# Side-chain swaps in a nanobody against PqqD

The starting design was a 125-residue nanobody modelled against coenzyme PQQ synthesis protein D (PqqD) from Eubacteriales, with all three CDR loops touching the target.

Target sequence: MEVKKQLVLREIAGDYALIPVGDTVIKNNGLFSLSETGARIWELLPQADGAEQLVDALLEEYDVDRETLSRDVDEFLEQLRQMEIL

Starting nanobody: EVQLVESGGGLVQPGGSLRLSCAASGFTFGLNRMSWVRQAPGKGLEWIGRINIRGGTKYNPSLKSLVTISRDNSKNTLYLQMNSLRAEDTATYYCAKGPGFLSTLPGDLGGLAYWGQGTTVTVSS

This is the structural model for those sequences.
Amino acid sequence: MEVKKQLVLREIAGDYALIPVGDTVIKNNGLFSLSETGARIWELLPQADGAEQLVDALLEEYDVDRETLSRDVDEFLEQLRQMEIL
Amino acid sequence: EVQLVESGGGLVQPGGSLRLSCAASGFTFGLNRMSWVRQAPGKGLEWIGRINIRGGTKYNPSLKSLVTISRDNSKNTLYLQMNSLRAEDTATYYCAKGPGFLSTLPGDLGGLAYWGQGTTVTVSS
Repeated sequence: MEVKKQLVLREIAGDYALIPVGDTVIKNNGLFSLSETGARIWELLPQADGAEQLVDALLEEYDVDRETLSRDVDEFLEQLRQMEIL
Repeated sequence: EVQLVESGGGLVQPGGSLRLSCAASGFTFGLNRMSWVRQAPGKGLEWIGRINIRGGTKYNPSLKSLVTISRDNSKNTLYLQMNSLRAEDTATYYCAKGPGFLSTLPGDLGGLAYWGQGTTVTVSS
């Protein structure tokens, strides 16, 4: 999946922030917080072809319900699209 | 739809113990940091502690000897064990869900994004 903005991921006190770099503009104060698992999805995004591949990868790492995970992943990706990050 | 339902509150004598439960649904419980907060009558919110997805806990220093947070991801349930209860522990207790994967709010409050209706604990003789 193509990431359309220049963002760096930084760990802060057990949370994660996406920090814009260069001339990148993000409307909502330019800061986004990710959970630990959100940061993991972020690391996988460039190499994933879609939500199903992300879900498959996460199920290898975490013992959680596939249906609920798929819904949460779809919601996350839609949030990123609305912010024009994807 | 995210739902958090606290239970296990009630009347307990000083020095007693109580375990509260929080049943969660509508989100991937095992991938969410969870928190407990309380509100004594006429007071503001007081953070009790949180538990991360791996079971690691942090507690309010003033409460850490009295409380234990645990989770059972197979049952989508969060627990708060309270011991040596005192009258000042009388409060409504809430569980709270942290942000899922992403929060756009600066200064995310460590799991206060969604919370239940609470369960009331009264510590009285």

All structures and binding changes described here were predicted by computation, not observed in experiments. Residues are numbered sequentially along each chain, without an antibody numbering scheme.

In CDR3, F101 lay against the target's helical residues T37, G38, I41, D72, V73 and F76, while L102 and T104 touched a patch around target F32 and M83. The backbones of F101 and S103 hydrogen-bonded to those of target S35 and S33. In CDR1, T28 hydrogen-bonded to target D72, and L31 rested on target T37, Y62 and V64. Binder R33 and R54 formed salt bridges with target D15 and E36, respectively.

## Trial 1: F101→N

In the F101→N variant, the predicted interaction with the target was weakened. The model could not place this binder reliably, so its new contacts were unknown. A small polar amide probably could not replace a phenyl ring against target I41, V73 and F76.

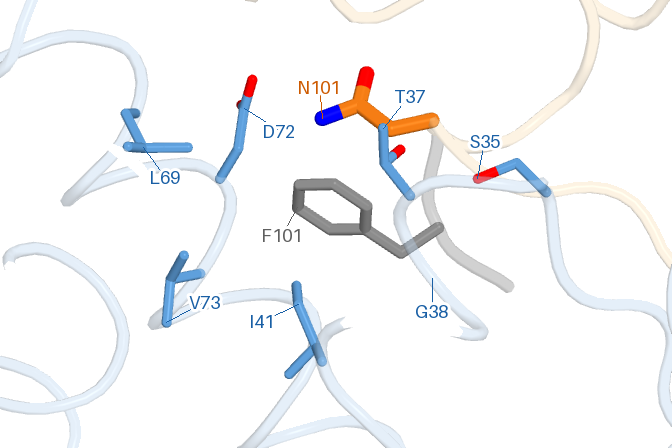
F101→N laid onto the earlier pose near target I41, D72 and V73, with the old side chain gray, the new one orange and target residues blue. The close-ups each come from a single predicted structure, whose polar contacts are dashed; the text counts only contacts that most of the models share.

## Trial 2: F27→R and G100→D

Introducing F27→R in CDR1 and G100→D in CDR3 gave looser predicted binding. F27 had only grazed target T68 and D72, and G100 target S35. No dependable pose emerged, and those faint contacts did not explain the loss.

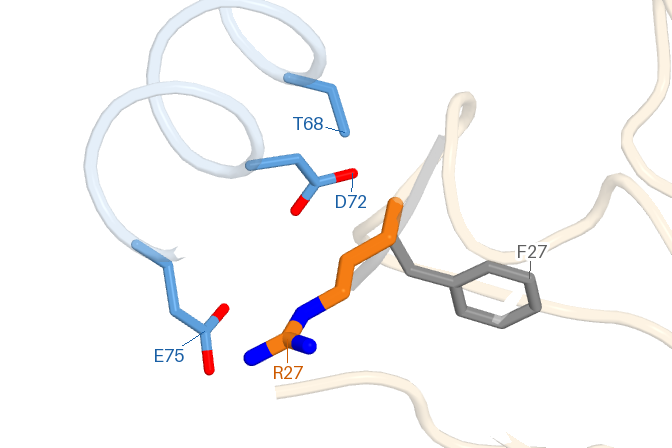
F27→R laid onto the earlier pose beside target T68, D72 and E75.

## Trial 3: F101→D

The F101→D variant was expected to bind more weakly than the working design. Its placement was uncertain, but a carboxylate in the ring's position would probably be costly to bury and repelled by target D72.

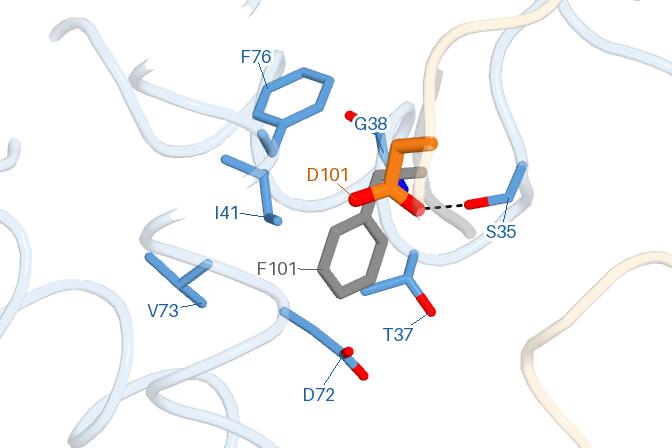
F101→D among target T37, I41, D72, V73 and F76.

## Trial 4: F101→Y

Predicted binding deteriorated after F101→Y, and the model found no convincing arrangement. Tyrosine kept the ring and added only a hydroxyl, suggesting that the site between the target's helices lacked either room or a partner for that group.

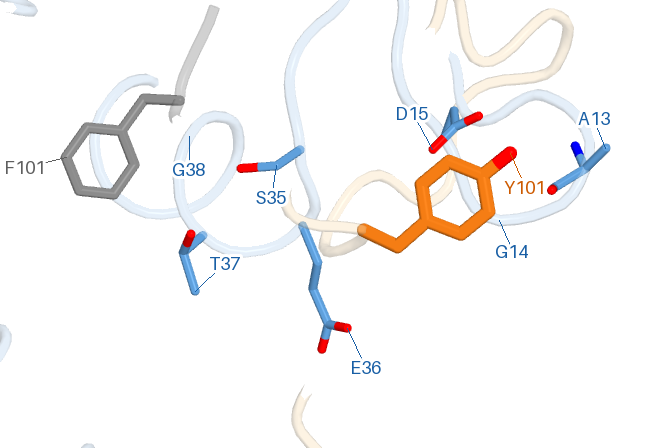
F101→Y laid onto the earlier pose near target D15, S35, E36 and T37.

## Trial 5: F101→H

The computed effect of F101→H was unfavorable for binding, and the complex was left poorly defined. Histidine's smaller, more polar ring was probably an inadequate match for target I41, V73 and F76.

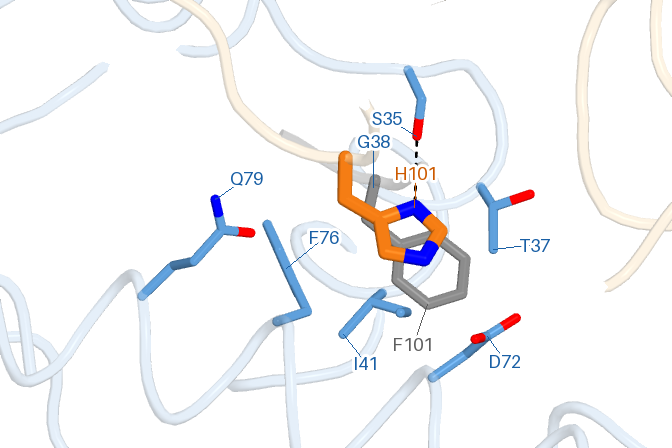
F101→H with target T37, I41, D72 and F76.

## Trial 6: L31→D and S103→A

With L31→D and S103→A, the modelled interaction was weakened, and no reliable pose remained. Aspartate put a charge where leucine had met target Y62 and V64, whereas alanine could in principle keep the backbone bond to target S33. That made L31→D the likelier cause, although neither swap was tested alone.

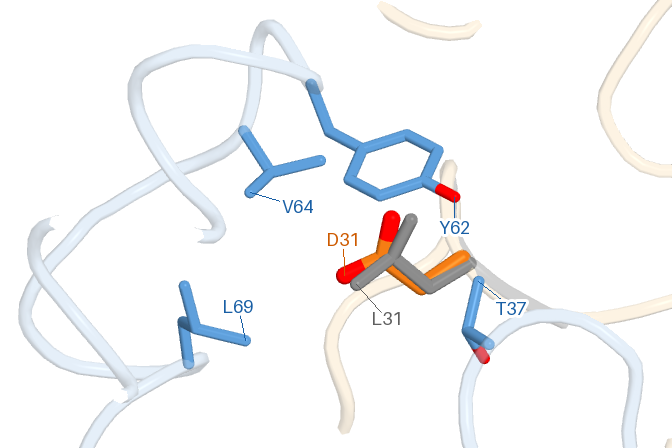
L31→D laid onto the earlier pose beside target T37, Y62 and V64.

## Trial 7: P99→Q and L109→I

Introducing P99→Q and L109→I in CDR3 gave much tighter predicted binding, and both swaps entered the working design. P99 had made no steady contact, but Q99 hydrogen-bonded to target E75 and lay against target Q79. Position 109 had no lasting contact before or after.

Elsewhere, binder R33 took over the salt bridge to target E36 from R54 and gained contacts with target S35 and the G14 backbone. F101 lost its contact with target G38, and L102 with target L34. Removing proline may have let the loop settle differently, besides supplying a hydrogen-bonding side chain.

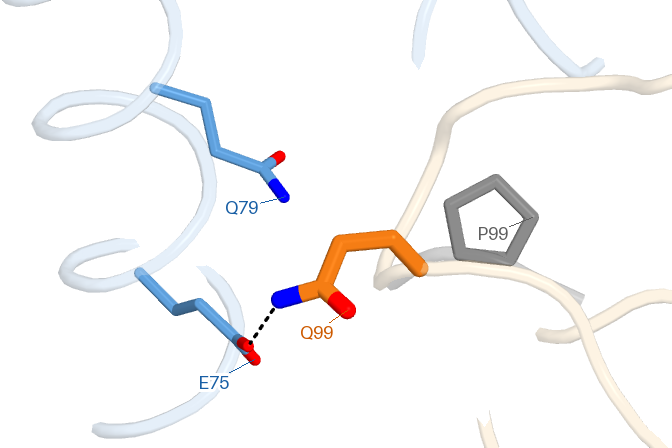
P99→Q beside target E75 and Q79, with the old binder laid onto the new pose.

## Trial 8: L102→P

The L102→P variant was expected to bind far more weakly than the new working design. Leucine had rested against target F76, while the proline variant could not be placed with confidence. Proline probably both reduced the nonpolar reach and distorted the backbone between two hydrogen-bonded neighbors, F101 and S103.

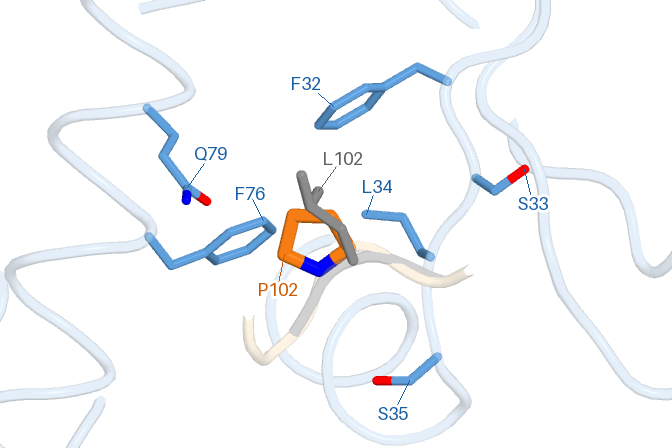
L102→P near target F32, L34, F76 and Q79.

## Trial 9: T28→K

Predicted binding deteriorated sharply after T28→K, leaving the pose unresolved. Threonine had touched target V64 and hydrogen-bonded to target D72 and the L69 backbone. Lysine's charge might seem suited to D72, but its long chain probably could not reproduce those close-range bonds.

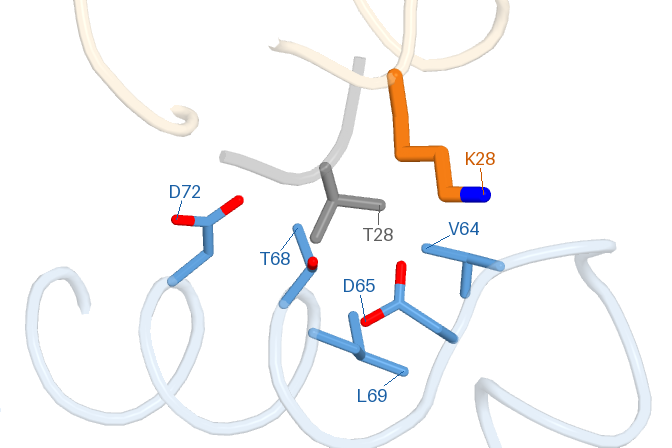
T28→K beside target V64, L69 and D72.

## Trial 10: Q99→P

The computed effect of the reversal Q99→P was strongly unfavorable. Contacts with target E75 and Q79 disappeared, proline merely brushed target S35, and the pose shifted. Binder R33 lost its recent gains, and R54 again paired with target E36. Because I109 was still present, this trial tied the earlier improvement to Q99.

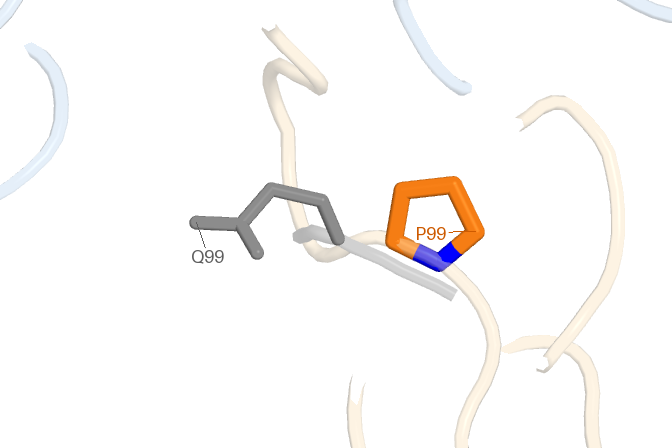
Q99→P, with the old binder laid onto the new pose and no target residue close enough to draw.

## Trial 11: L31→F and I53→H

In the variant carrying L31→F and I53→H, the predicted interaction was greatly weakened. L31 had fitted against target T37, Y62 and V64, and I53 of CDR2 against target E36 and Y62. Two rings may have crowded this shared surface, but there was no trustworthy pose, and neither swap could be singled out.

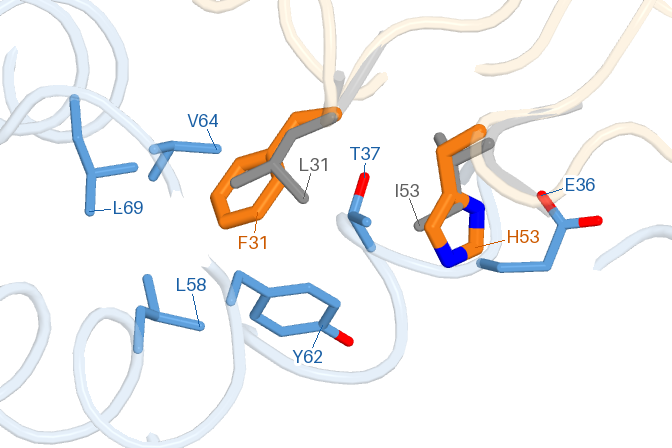
L31→F and I53→H around target E36, T37, Y62 and V64.

## Trial 12: F27→P and L31→K

Introducing F27→P and L31→K gave much looser predicted binding and no settled pose. F27 had scarcely met the target, though proline could have reshaped CDR1. Lysine, like aspartate earlier, brought charge to the largely nonpolar patch at target Y62 and V64. Either swap could have contributed.

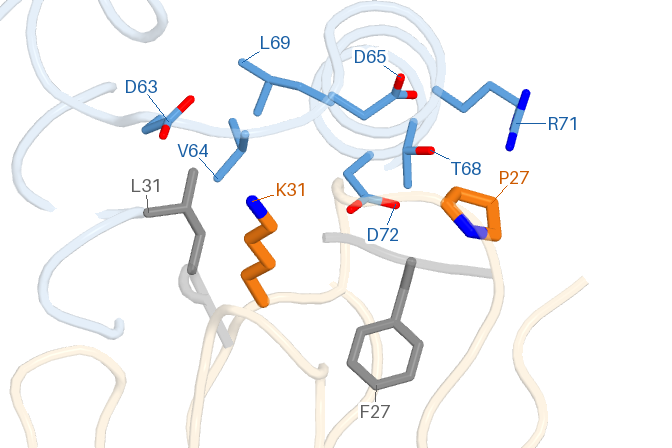
F27→P and L31→K laid onto the earlier pose near target V64, T68 and D72.

## Trial 13: G26→Y

For G26→Y, binding was expected to be on par with the working design's, and the swap was not kept. Both residues only skimmed target T68, so this edge of CDR1 apparently had room for a ring but offered it little to grip.

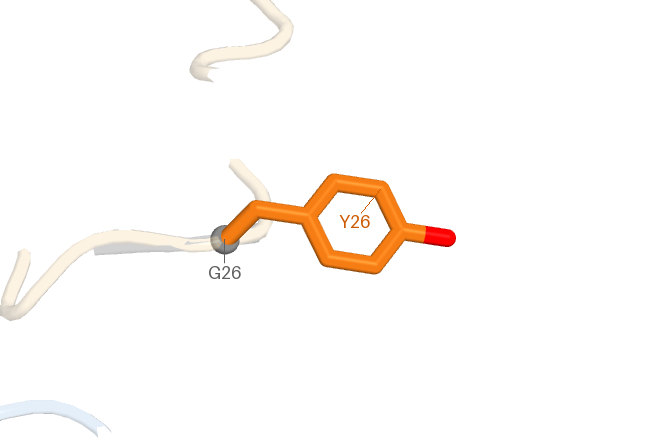
G26→Y, with no target residue close enough to draw.

## Trial 14: L102→F

Predicted binding improved after L102→F, which joined the working design. Leucine's steady packing had by then been limited to target F76, whereas phenylalanine reached target F32, L34, F76, Q79, L80 and M83. The broader ring probably filled this mostly hydrophobic hollow between strand and helix more completely.

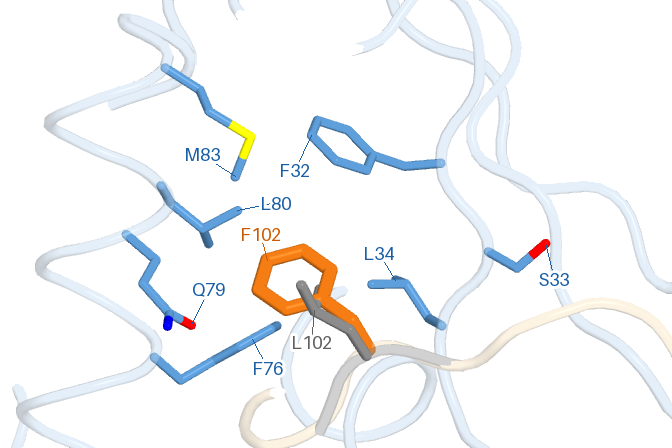
L102→F among target F32, L34, F76, L80 and M83.

## Trial 15: S103→M

The computed effect of S103→M was strongly unfavorable. Methionine kept serine's backbone bond to target S33 and its packing along target S33 to S35, and also reached target D15. Binder R33 lost its contact with target S35, hinting at crowding, but the contacts did not explain so large a decline.

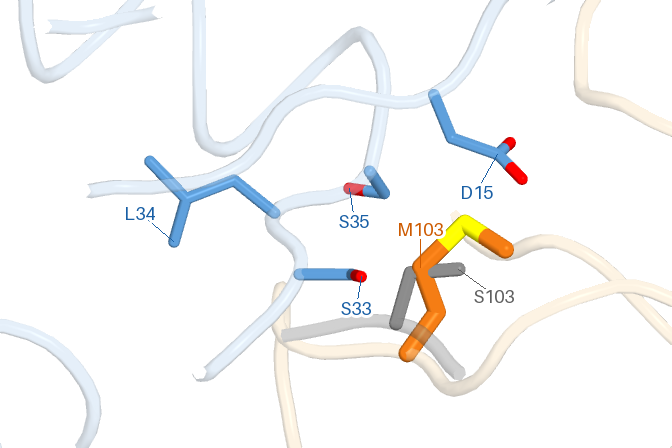
S103→M beside target D15, S33, L34 and S35.

## Trial 16: F101→I

In the F101→I variant, the modelled interaction was greatly weakened, with no clear placement on the target. Isoleucine was still hydrophobic, so the site lined by target I41, V73 and F76 appeared to need phenylalanine's size and flat shape as well.

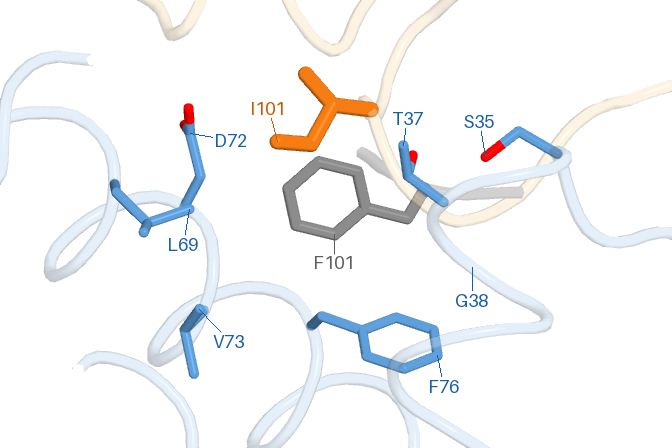
F101→I near target T37, D72, V73 and F76.

## Trial 17: Q99→R and S103→P

Introducing Q99→R and S103→P gave far looser predicted binding. Arginine only grazed target Q79, where glutamine had packed. Proline stayed against the target strand but, lacking an amide hydrogen, lost the backbone bond to S33. F101 also lost contact with target V73, and F102 with target M83. The two swaps' shares could not be separated.

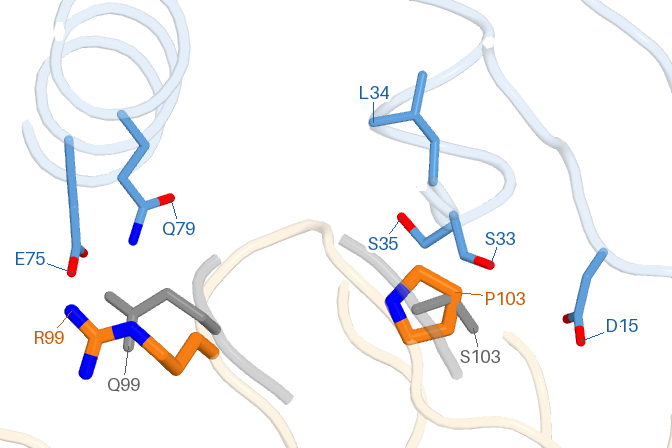
Q99→R and S103→P with target S33, S35, E75 and Q79.

## Trial 18: F101→N and D108→G

With F101→N and D108→G, binding was expected to be far weaker than the working design's, and the pose was indeterminate. D108 had made no steady target contact, while F101→N alone had been unfavorable in the starting design. Loss of the ring was therefore the likelier cause.

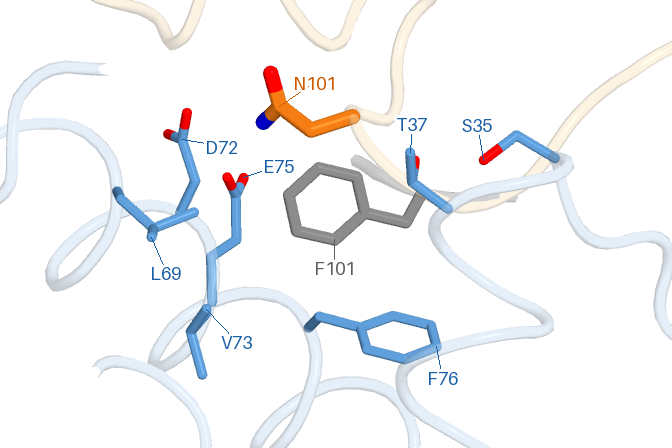
F101→N near target T37, D72, V73 and F76.

## The design with P99→Q, L102→F and L109→I

The best design overall came from trial 14. It was predicted to bind far better than the start, with moderate confidence in the modelled interface.

Final nanobody: EVQLVESGGGLVQPGGSLRLSCAASGFTFGLNRMSWVRQAPGKGLEWIGRINIRGGTKYNPSLKSLVTISRDNSKNTLYLQMNSLRAEDTATYYCAKGQGFFSTLPGDIGGLAYWGQGTTVTVSS

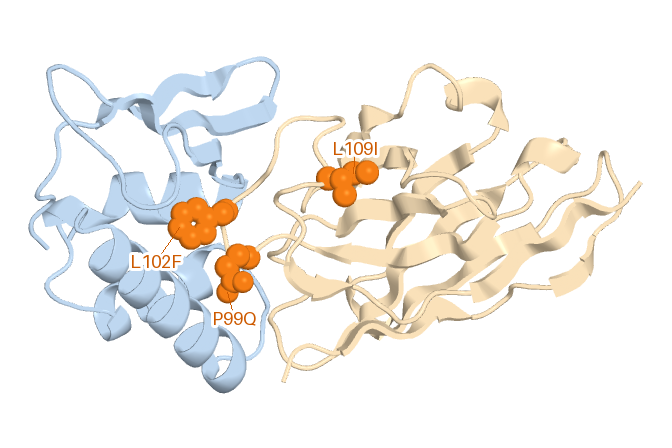
The whole final complex, with the target pale blue, the binder pale orange and the side chains changed from the start as orange spheres.

## What PqqD wanted from a binder

The predictions favored two adjacent phenylalanines in CDR3: F101 between the target's helices and F102 in the neighboring hydrophobic hollow. Every replacement tried at 101 fared worse, whether polar, charged, aromatic or aliphatic. Flanking this pair, they favored glutamine at 99 against target Q79 and a small serine at 103, paired through its backbone with target S33.

Outside CDR3, the favored design kept a short hydrogen-bonding T28 at target D72, aliphatic L31 and I53 around target Y62, and positive R33 and R50 at the acidic patch of target D15 and E36.

The predictions argued against proline at 99 or 102 and long side chains such as lysine at 28 or methionine at 103. Proline at 103 and charge or extra bulk at 31 also looked unfavorable, though that evidence came only from paired swaps.